# Mutating a nanobody against a DUF2630 family protein

The target was a DUF2630 family protein from Phyllobacteriaceae.

Target sequence: MAYDDQITKRLAAIHSRLDQIAKEEAHPNLLGGEASRRVYDTQRDLLIAETEELLDRWERLRDAHQTPEAN

Starting nanobody, numbered sequentially: DVQLVESGGGLVQPGGSLRLSCAASGFLFEFYVLGWFRQAPGKEREFIGAINWLLGETYYAVSEKGRFTISRDNSKNTLYLQMNSLRPEDTAVYYCAAGRPYRPGRDDSDYRYWGQGTLVTVSS

This is the structural model for those sequences.
């Protein structure tokens, strides 16, 4: 269904962005390292929070399609 | 339905090796933290290690350092535990578990989905 496609596409994009952040952190000359780490930590935290919300949404939609609704 | 099904347990001699598998279904496997736990008779369930969905990073309990390796295959929705240099004190029921994308925790409460376990017996 279209809602499943939108969720999984966004999850894949988040995963790609988190991978990119990890590669950016691997630069050897981060002399201001604590400030840069805090920016990356904030970005990771926001993306992880969105991942959690998207997984909750996916599970709710899965459960709604599997469980008969009461009238 | 979410399912985690462990397999590969059995009887093995001390010094031997064993690979456990955990087949997963019913959830978006690649976006979860995946962990292994074990419970020996009369003991509390013990964290072995976990593999992060982010970058595939692994964490191990200090006591298991160097003997156990966690890996996963997202195309098969399967988590693995390679155990080497097995000792009688490794005898336990081994469980796989799946947790949310928070940083991996060492506590049972950090994991949402659980398998039923597979028995590993290390004995002469």
């Amino acid at each position: 269904m279209a809602y499943d496609d939108q969720i999984t596409k966004r999850l894949a994009a988040i995963h790609s962005r988190l991978d990119q952040i990890a590669k950016e952190e691997a630069h050897p000359n981060l002399l201001g390292g604590e400030a840069s780490r805090r920016v990356y930590d904030t970005q990771r935290d926001l993306l992880i929070a969105e991942t959690e919300e998207l997984l909750d949404r996916w599970e709710r939609l899965r459960d709604a399609h599997q469980t008969p609704e009461a009238n | 339905d979410v399912q985690l099904v462990e397999s590969g347990g059995g009887l093995v001699q001390p010094g031997g090796s064993l690979r456990l598998s955990c087949a997963a279904s019913g959830f978006l496997f690649e976006f979860y933290v995946l962990g292994w736990f074990r419970q020996a008779p009369g003991k509390e369930r013990e964290f072995i290690g976990a593999i992060n969905w982010l970058l595939g990073e692994t964490y191990y309990a200090v006591s298991e350092k160097g003997r156990f390796t966690i890996s996963r295959d997202n195309s098969k929705n399967t988590l693995y535990l390679q155990m080497n240099s097995l000792r009688p004190e490794d005898t336990a029921v081994y469980y796989c578990a799946a947790g949310r994308p928070y940083r991996p925790g060492r506590d049972d409460s950090d994991y949402r989905y659980w398998g039923q376990g597979t028995l590993v017996t290390v004995s002469s």

All structures and binding effects were predicted from computer models rather than measured.

## 1. Phe31→Leu + Tyr32→Asn

Carrying Phe31→Leu + Tyr32→Asn, the binder was predicted to attach far less firmly. In CDR1, Phe31 had rested against target Leu11 and Leu55, while Tyr32 had touched target Leu55 and hydrogen-bonded to target Glu59. The mutant could not be placed reliably, so lost aromatic packing was only a plausible explanation. The starting nanobody remained the parent sequence.

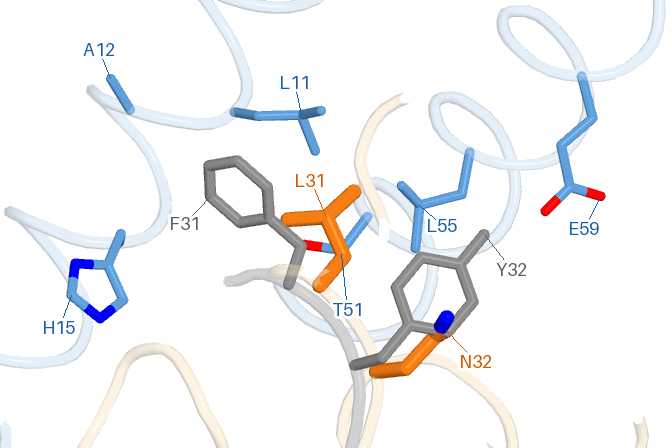
Phe31→Leu + Tyr32→Asn overlaid on the earlier pose, with old side chains gray, new ones orange and target residues, including Leu11, Leu55 and Glu59, blue. Throughout, dashed lines are the polar contacts of just the one model drawn; the text goes by what most predictions agree on, which may be fewer bonds.

## 2. Tyr32→Arg + Pro101→Met

When Tyr32→Arg + Pro101→Met was modeled, the complex was destabilized. Both original residues, in CDR1 and CDR3 respectively, had leaned on target Leu55. Flexible chains may have covered that leucine less well than rigid rings, but no trustworthy pose emerged to check this.

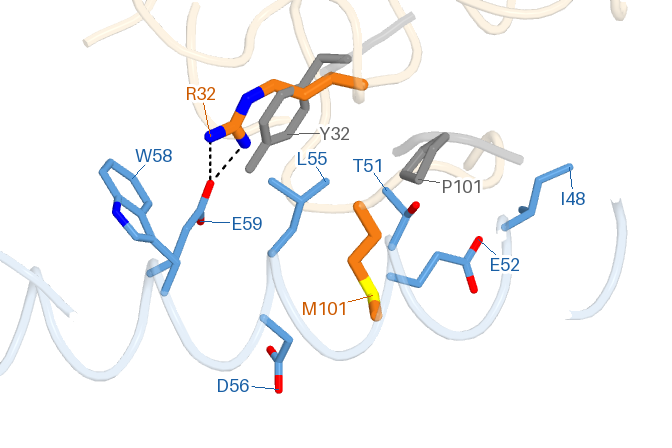
Tyr32→Arg + Pro101→Met with target Glu52, Leu55 and Glu59.

## 3. Phe31→Tyr + Trp53→Glu

For the Phe31→Tyr + Trp53→Glu mutant, predicted affinity rose, and it became the parent sequence. Tyr31 preserved the ring packing on target Leu11 and Leu55 and added a hydrogen bond to the backbone of target Ala12, although later models lacked that bond. In CDR2, Trp53 had covered target His15, Leu18 and Thr51, whereas Glu53 only grazed the histidine.

Binder Tyr102 gained contacts with target His15 and Leu18, while binder Arg100 lost salt bridges to target Asp56 and Glu59. Neither mutation could be credited alone.

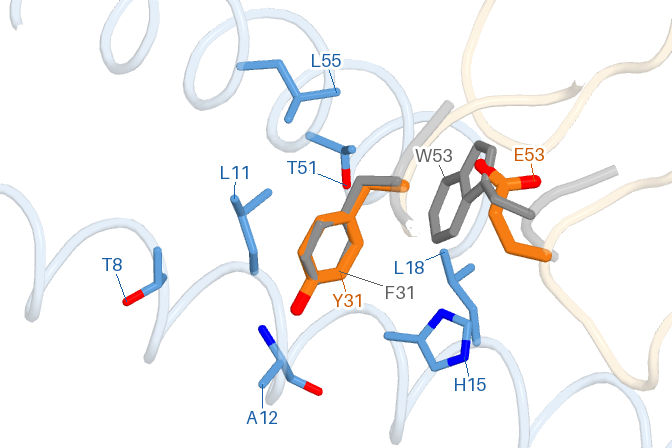
Phe31→Tyr + Trp53→Glu with target Leu11, Ala12, His15 and Leu18.

## 4. Tyr102→Ser + Asp108→Glu

Predicted affinity for the Tyr102→Ser + Asp108→Glu mutant went up, and both CDR3 mutations were kept. Tyr102 had contacted target His15, Leu18, Ile48 and Thr51. The small serine instead hydrogen-bonded to target Glu52 through both backbone and hydroxyl, a good chemical match for a carboxylate. Binder Arg100 also regained its salt bridge to target Asp56. Position 108 made no lasting contact either way, though an indirect contribution remained possible.

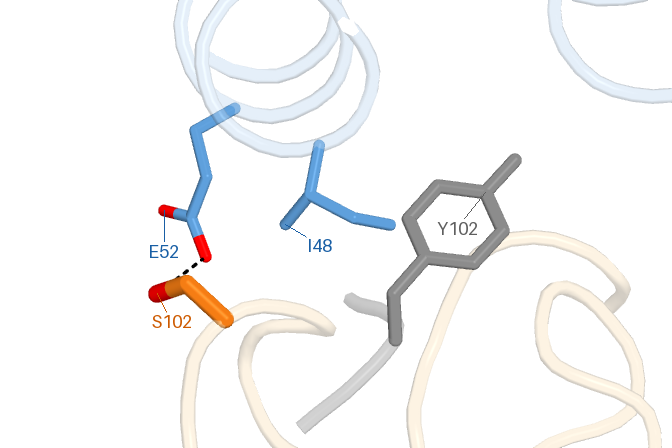
Tyr102→Ser with target Ile48 and Glu52, the old binder overlaid on the new pose.

## 5. Tyr31→Asn + Leu55→Trp

The binder bearing Tyr31→Asn + Leu55→Trp was predicted to fall far short of the parent sequence. Asn31 still touched target Leu11 and Leu55 and hydrogen-bonded to target His15. In CDR2, Trp55 retained the contact with target Ile48 and added target Arg44. These contacts did not explain the drop, although a small amide may have shielded the leucines poorly.

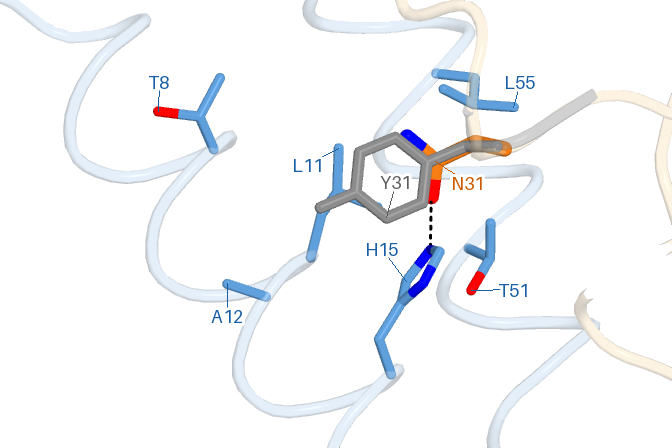
Tyr31→Asn with target Leu11, His15 and Leu55.

## 6. Tyr32→Arg + Leu54→Tyr

With Tyr32→Arg + Leu54→Tyr, the binder was expected to hold the target much less firmly. Arg32 stayed against target Leu55 and replaced the hydrogen bond to target Glu59 with a salt bridge. Tyr54 kept the leucine's contacts with target His15, Leu18 and Thr51, but it and binder Leu55 both lost target Ile48. The new charge pair apparently could not offset the altered packing.

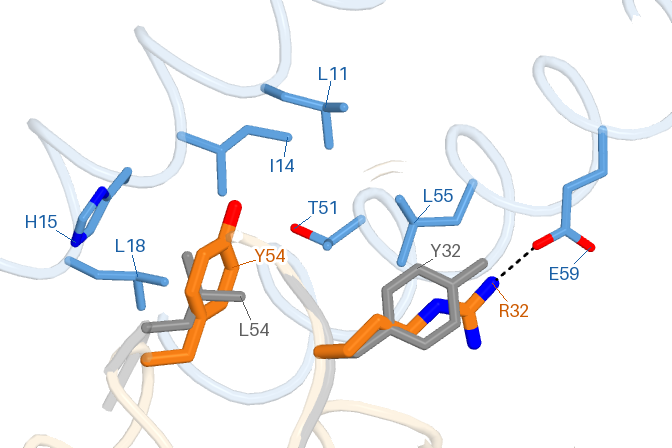
Tyr32→Arg + Leu54→Tyr with target His15, Leu18, Leu55 and Glu59.

## 7. Tyr31→Leu + Tyr32→His

Modeling Tyr31→Leu + Tyr32→His gave a strongly destabilized complex. Leu31 still met target Leu11 and Leu55 and also reached target His15. His32 remained on target Leu55 but lost the bond to target Glu59, perhaps because histidine is shorter than tyrosine. As with the first mutant, large aromatic side chains seemed to suit this CDR1 pair.

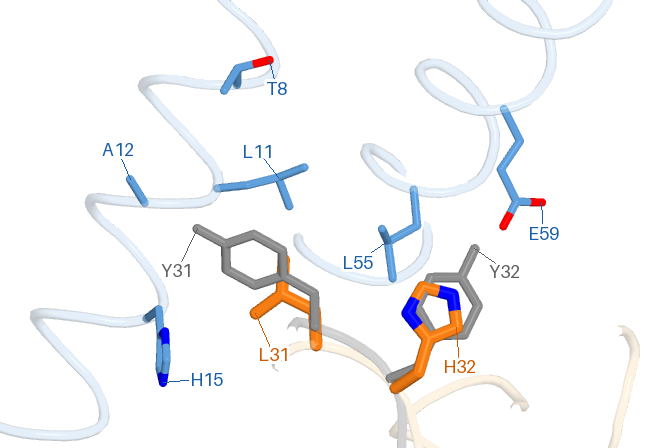
Tyr31→Leu + Tyr32→His with target Leu11, His15, Leu55 and Glu59.

## 8. Leu55→Trp + Tyr113→Lys

For the Leu55→Trp + Tyr113→Lys mutant, computed affinity fell relative to the parent sequence. Binder residue 55 left target Ile48 for target Asp19, Ala22 and Lys23. In CDR3, Lys113 formed a salt bridge with target Glu59 where tyrosine had made a hydrogen bond. Meanwhile, binder Ser102 lost its whole grip on target Glu52, which may have outweighed the additions.

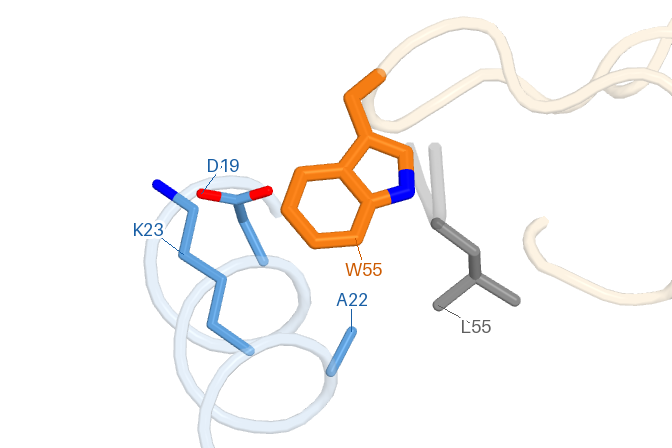
Leu55→Trp with target Asp19, Ala22 and Lys23, the old binder overlaid on the new pose.

## 9. Leu54→Ser + Ser102→His

Predicted affinity for the Leu54→Ser + Ser102→His mutant went down sharply. Leu54 had spanned target His15, Leu18, Ile48 and Thr51, but serine merely brushed Leu18. His102 lost the hydrogen bonds to target Glu52. The mutant probably suffered from giving up a hydrophobic anchor and a polar one together.

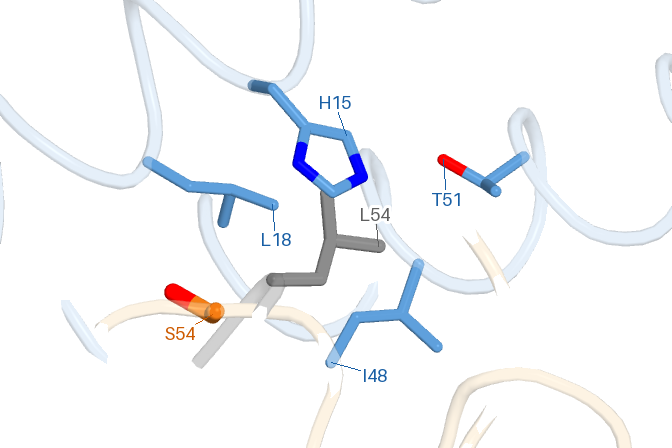
Leu54→Ser with target His15, Leu18, Ile48 and Thr51.

## 10. Leu28→Lys + Tyr31→Phe

The binder bearing Leu28→Lys + Tyr31→Phe underperformed the parent sequence in the predictions. Leu28 in CDR1 had nestled against target Thr8, Leu55 and Trp58. Lysine hydrogen-bonded to the threonine and lay along target Leu11, Leu55 and Trp58, while Phe31 kept the tyrosine's packing partners. Either a charge beside this greasy patch or the missing hydroxyl could have been costly.

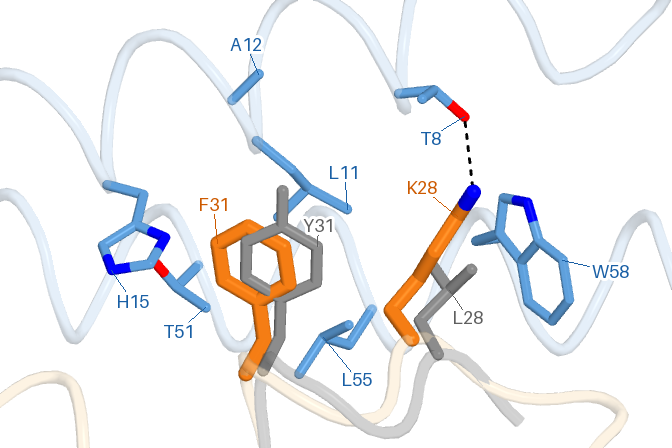
Leu28→Lys + Tyr31→Phe with target Thr8, Leu11, Leu55 and Trp58.

## 11. Glu30→Arg + Gly99→Ala

Carrying Glu30→Arg + Gly99→Ala, the binder was predicted to attach more firmly, and both mutations joined the parent sequence. Neither position, in CDR1 and CDR3 respectively, touched the target consistently before or after. Binder Pro101 gained target Thr51 and binder Leu55 lost target Ile48, which left the improvement unexplained. Arginine may have complemented the target's acidic residues from a distance, or alanine may have stiffened its loop.

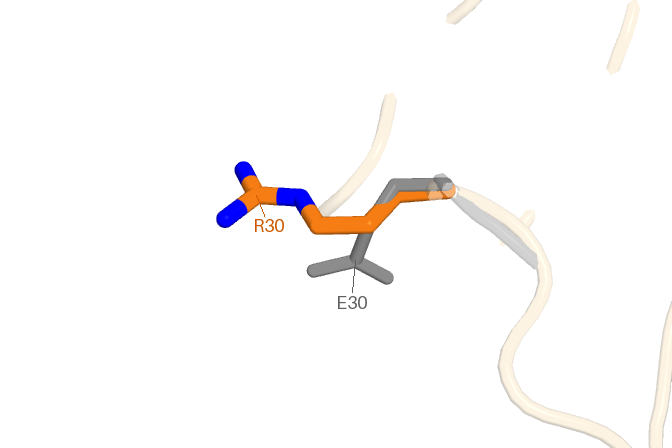
Glu30→Arg, with no target residue near enough to draw.

## 12. Glu53→Ala + Leu54→Trp

When Glu53→Ala + Leu54→Trp was modeled, the complex lost stability. Glu53 had by now settled against target His15 with a backbone hydrogen bond, and alanine lost both interactions. Trp54 took over the backbone bond but reached only the leucine's partners, target His15, Leu18 and Ile48, so its extra bulk seemed to add little.

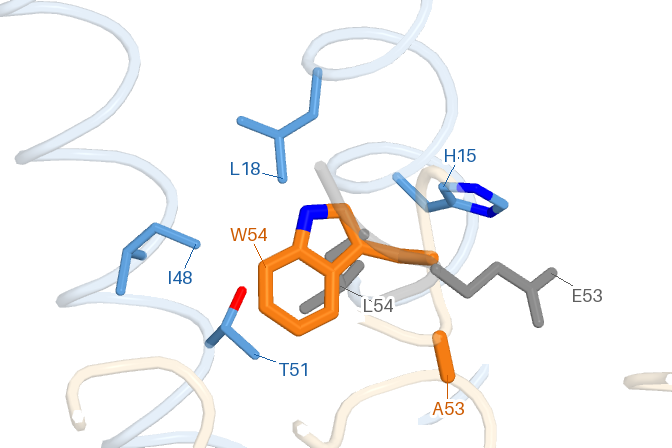
Glu53→Ala + Leu54→Trp with target His15, Leu18 and Ile48.

## 13. Gly26→Leu + Glu53→Ala

For the Gly26→Leu + Glu53→Ala mutant, predicted affinity fell far below that of the parent sequence. Gly26 in CDR1 had made a backbone hydrogen bond to target Arg62, which leucine traded for packing against target Trp58 and Arg62. Ala53 lost the bond to target His15 and scarcely reached it. Glycine permits backbone shapes that other residues resist, and the bond to the arginine may have needed one.

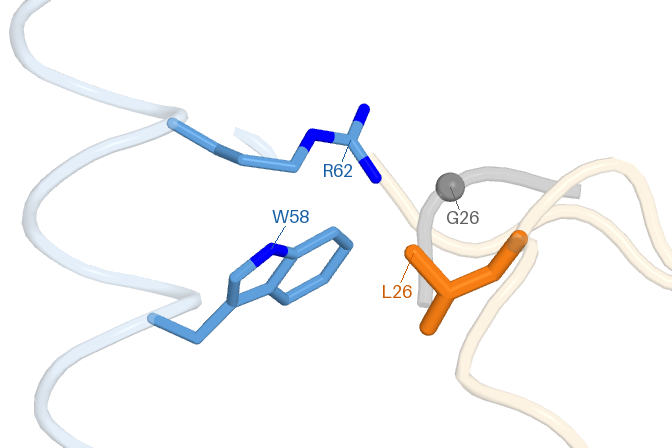
Gly26→Leu with target Trp58 and Arg62.

## 14. Pro101→Gln + Tyr113→Arg

Computed affinity for the Pro101→Gln + Tyr113→Arg mutant went down. Pro101 had covered target Thr51, Glu52 and Leu55, while glutamine kept only Glu52, adding a backbone hydrogen bond. Arg113 turned a faint contact with target Glu59 into a salt bridge, but binder Arg100 lost its own bridge there. Competition for that glutamate, repulsion from nearby target Arg62 or lost proline packing could each have contributed.

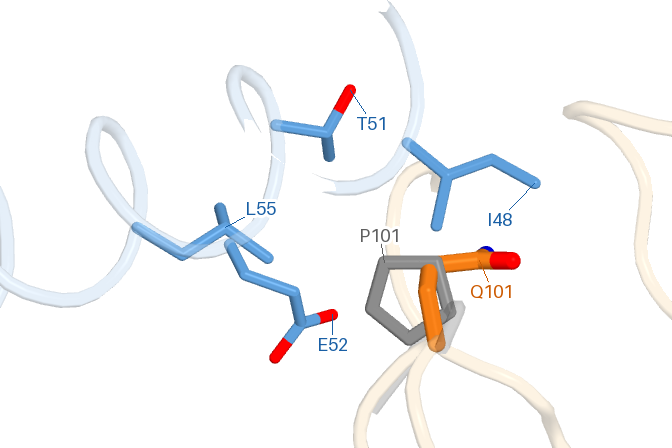
Pro101→Gln with target Thr51, Glu52 and Leu55.

## 15. Leu28→Ile + Leu55→Gln

The binder bearing Leu28→Ile + Leu55→Gln was predicted to trail the parent sequence. Ile28 held target Leu55 and Trp58 but lost target Thr8, possibly because isoleucine branches closer to the backbone. Binder Leu55 had most recently touched target Leu18, whereas the polar glutamine found no stable partner.

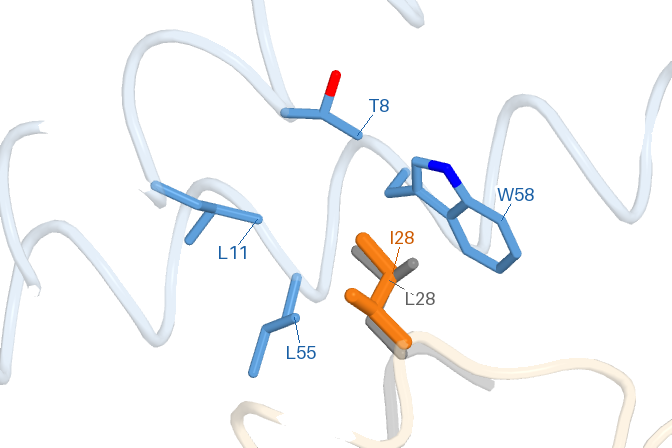
Leu28→Ile with target Thr8, Leu55 and Trp58.

## 16. Tyr31→Phe + Ser102→Asp

With Tyr31→Phe + Ser102→Asp, the binder was expected to attach less firmly. Phe31 kept target Leu11 but slipped off target Leu55. Asp102 retained the backbone bond to target Glu52, yet replaced the hydrogen-bonding hydroxyl with a negative charge that probably repelled the glutamate.

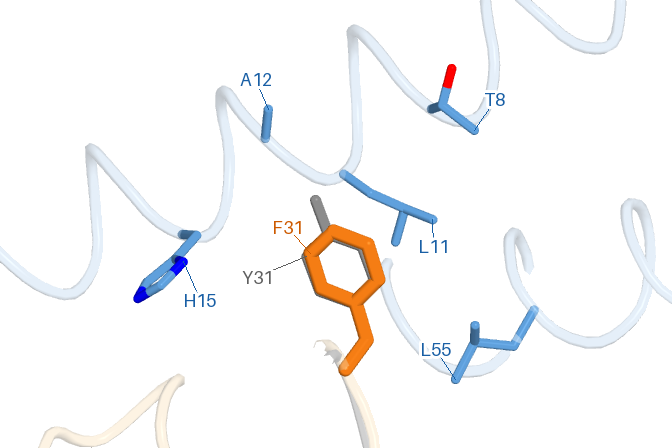
Tyr31→Phe with target Leu11, Ala12 and Leu55.

## 17. Leu28→Ile + Glu53→Trp

When Leu28→Ile + Glu53→Trp was modeled, the complex was destabilized. Ile28 again lost target Thr8. The restored Trp53 lay against target Leu18 instead of His15, which hydrogen-bonded to binder Arg30 and the backbone of binder Leu54. Those new bonds apparently did not compensate, though the cost could not be assigned to either mutation.

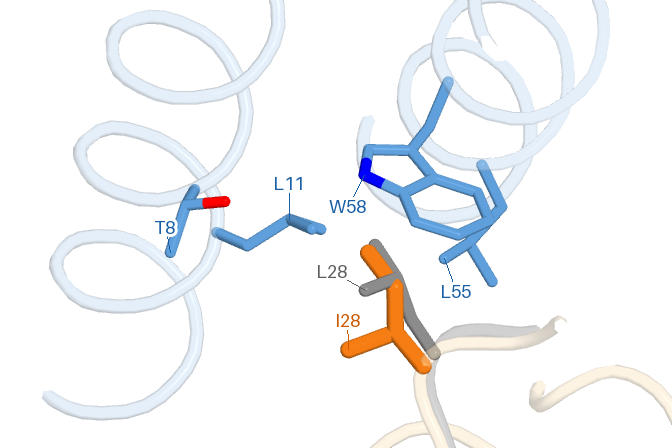
Leu28→Ile with target Thr8, Leu11, Leu55 and Trp58.

## The final design and what the target favored

Mutant 11 was the best overall, carrying Glu30→Arg + Phe31→Tyr + Trp53→Glu + Gly99→Ala + Tyr102→Ser + Asp108→Glu. It was predicted to bind far better than the starting nanobody, with moderate confidence in the modeled interface.

Final sequence: DVQLVESGGGLVQPGGSLRLSCAASGFLFRYYVLGWFRQAPGKEREFIGAINELLGETYYAVSEKGRFTISRDNSKNTLYLQMNSLRPEDTAVYYCAAARPSRPGRDESDYRYWGQGTLVTVSS

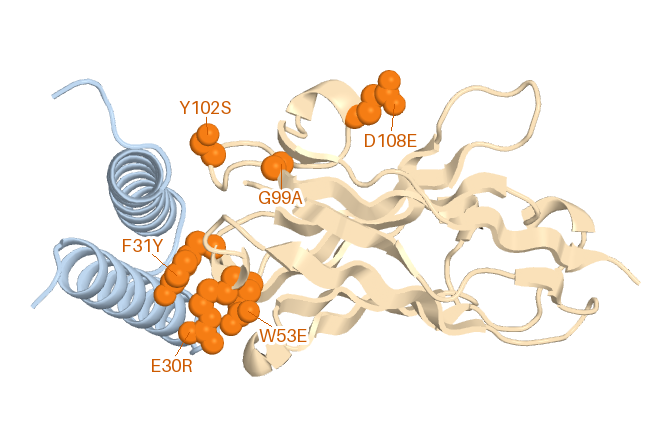
The whole final complex, with the target pale blue, the binder pale orange and side chains differing from the start as orange spheres.

Because mutations always came in pairs, preferences at single positions were inferences. On the hydrophobic face of the target's helices, the predictions favored binder Leu28 against target Thr8, Leu55 and Trp58, binder Tyr31 over target Leu11 and Leu55, and binder Tyr32 linking target Leu55 and Glu59. They also favored medium-sized leucines at binder positions 54 and 55 near target Leu18, and a compact proline at 101 against target Thr51 and Leu55.

For polar contacts, the favored design used backbone bonds from binder Gly26 to target Arg62 and from binder Glu53 to target His15. Binder Arg100, never varied, paired with target Glu52, Asp56 and Glu59, while the small donor Ser102 also held Glu52.

The predictions disfavored mutants that replaced the CDR1 tyrosines, shrank or enlarged binder Leu54, put an acid beside target Glu52, or added positive charges at binder positions 32 or 113. New salt bridges were not enough when existing packing and hydrogen bonds were lost.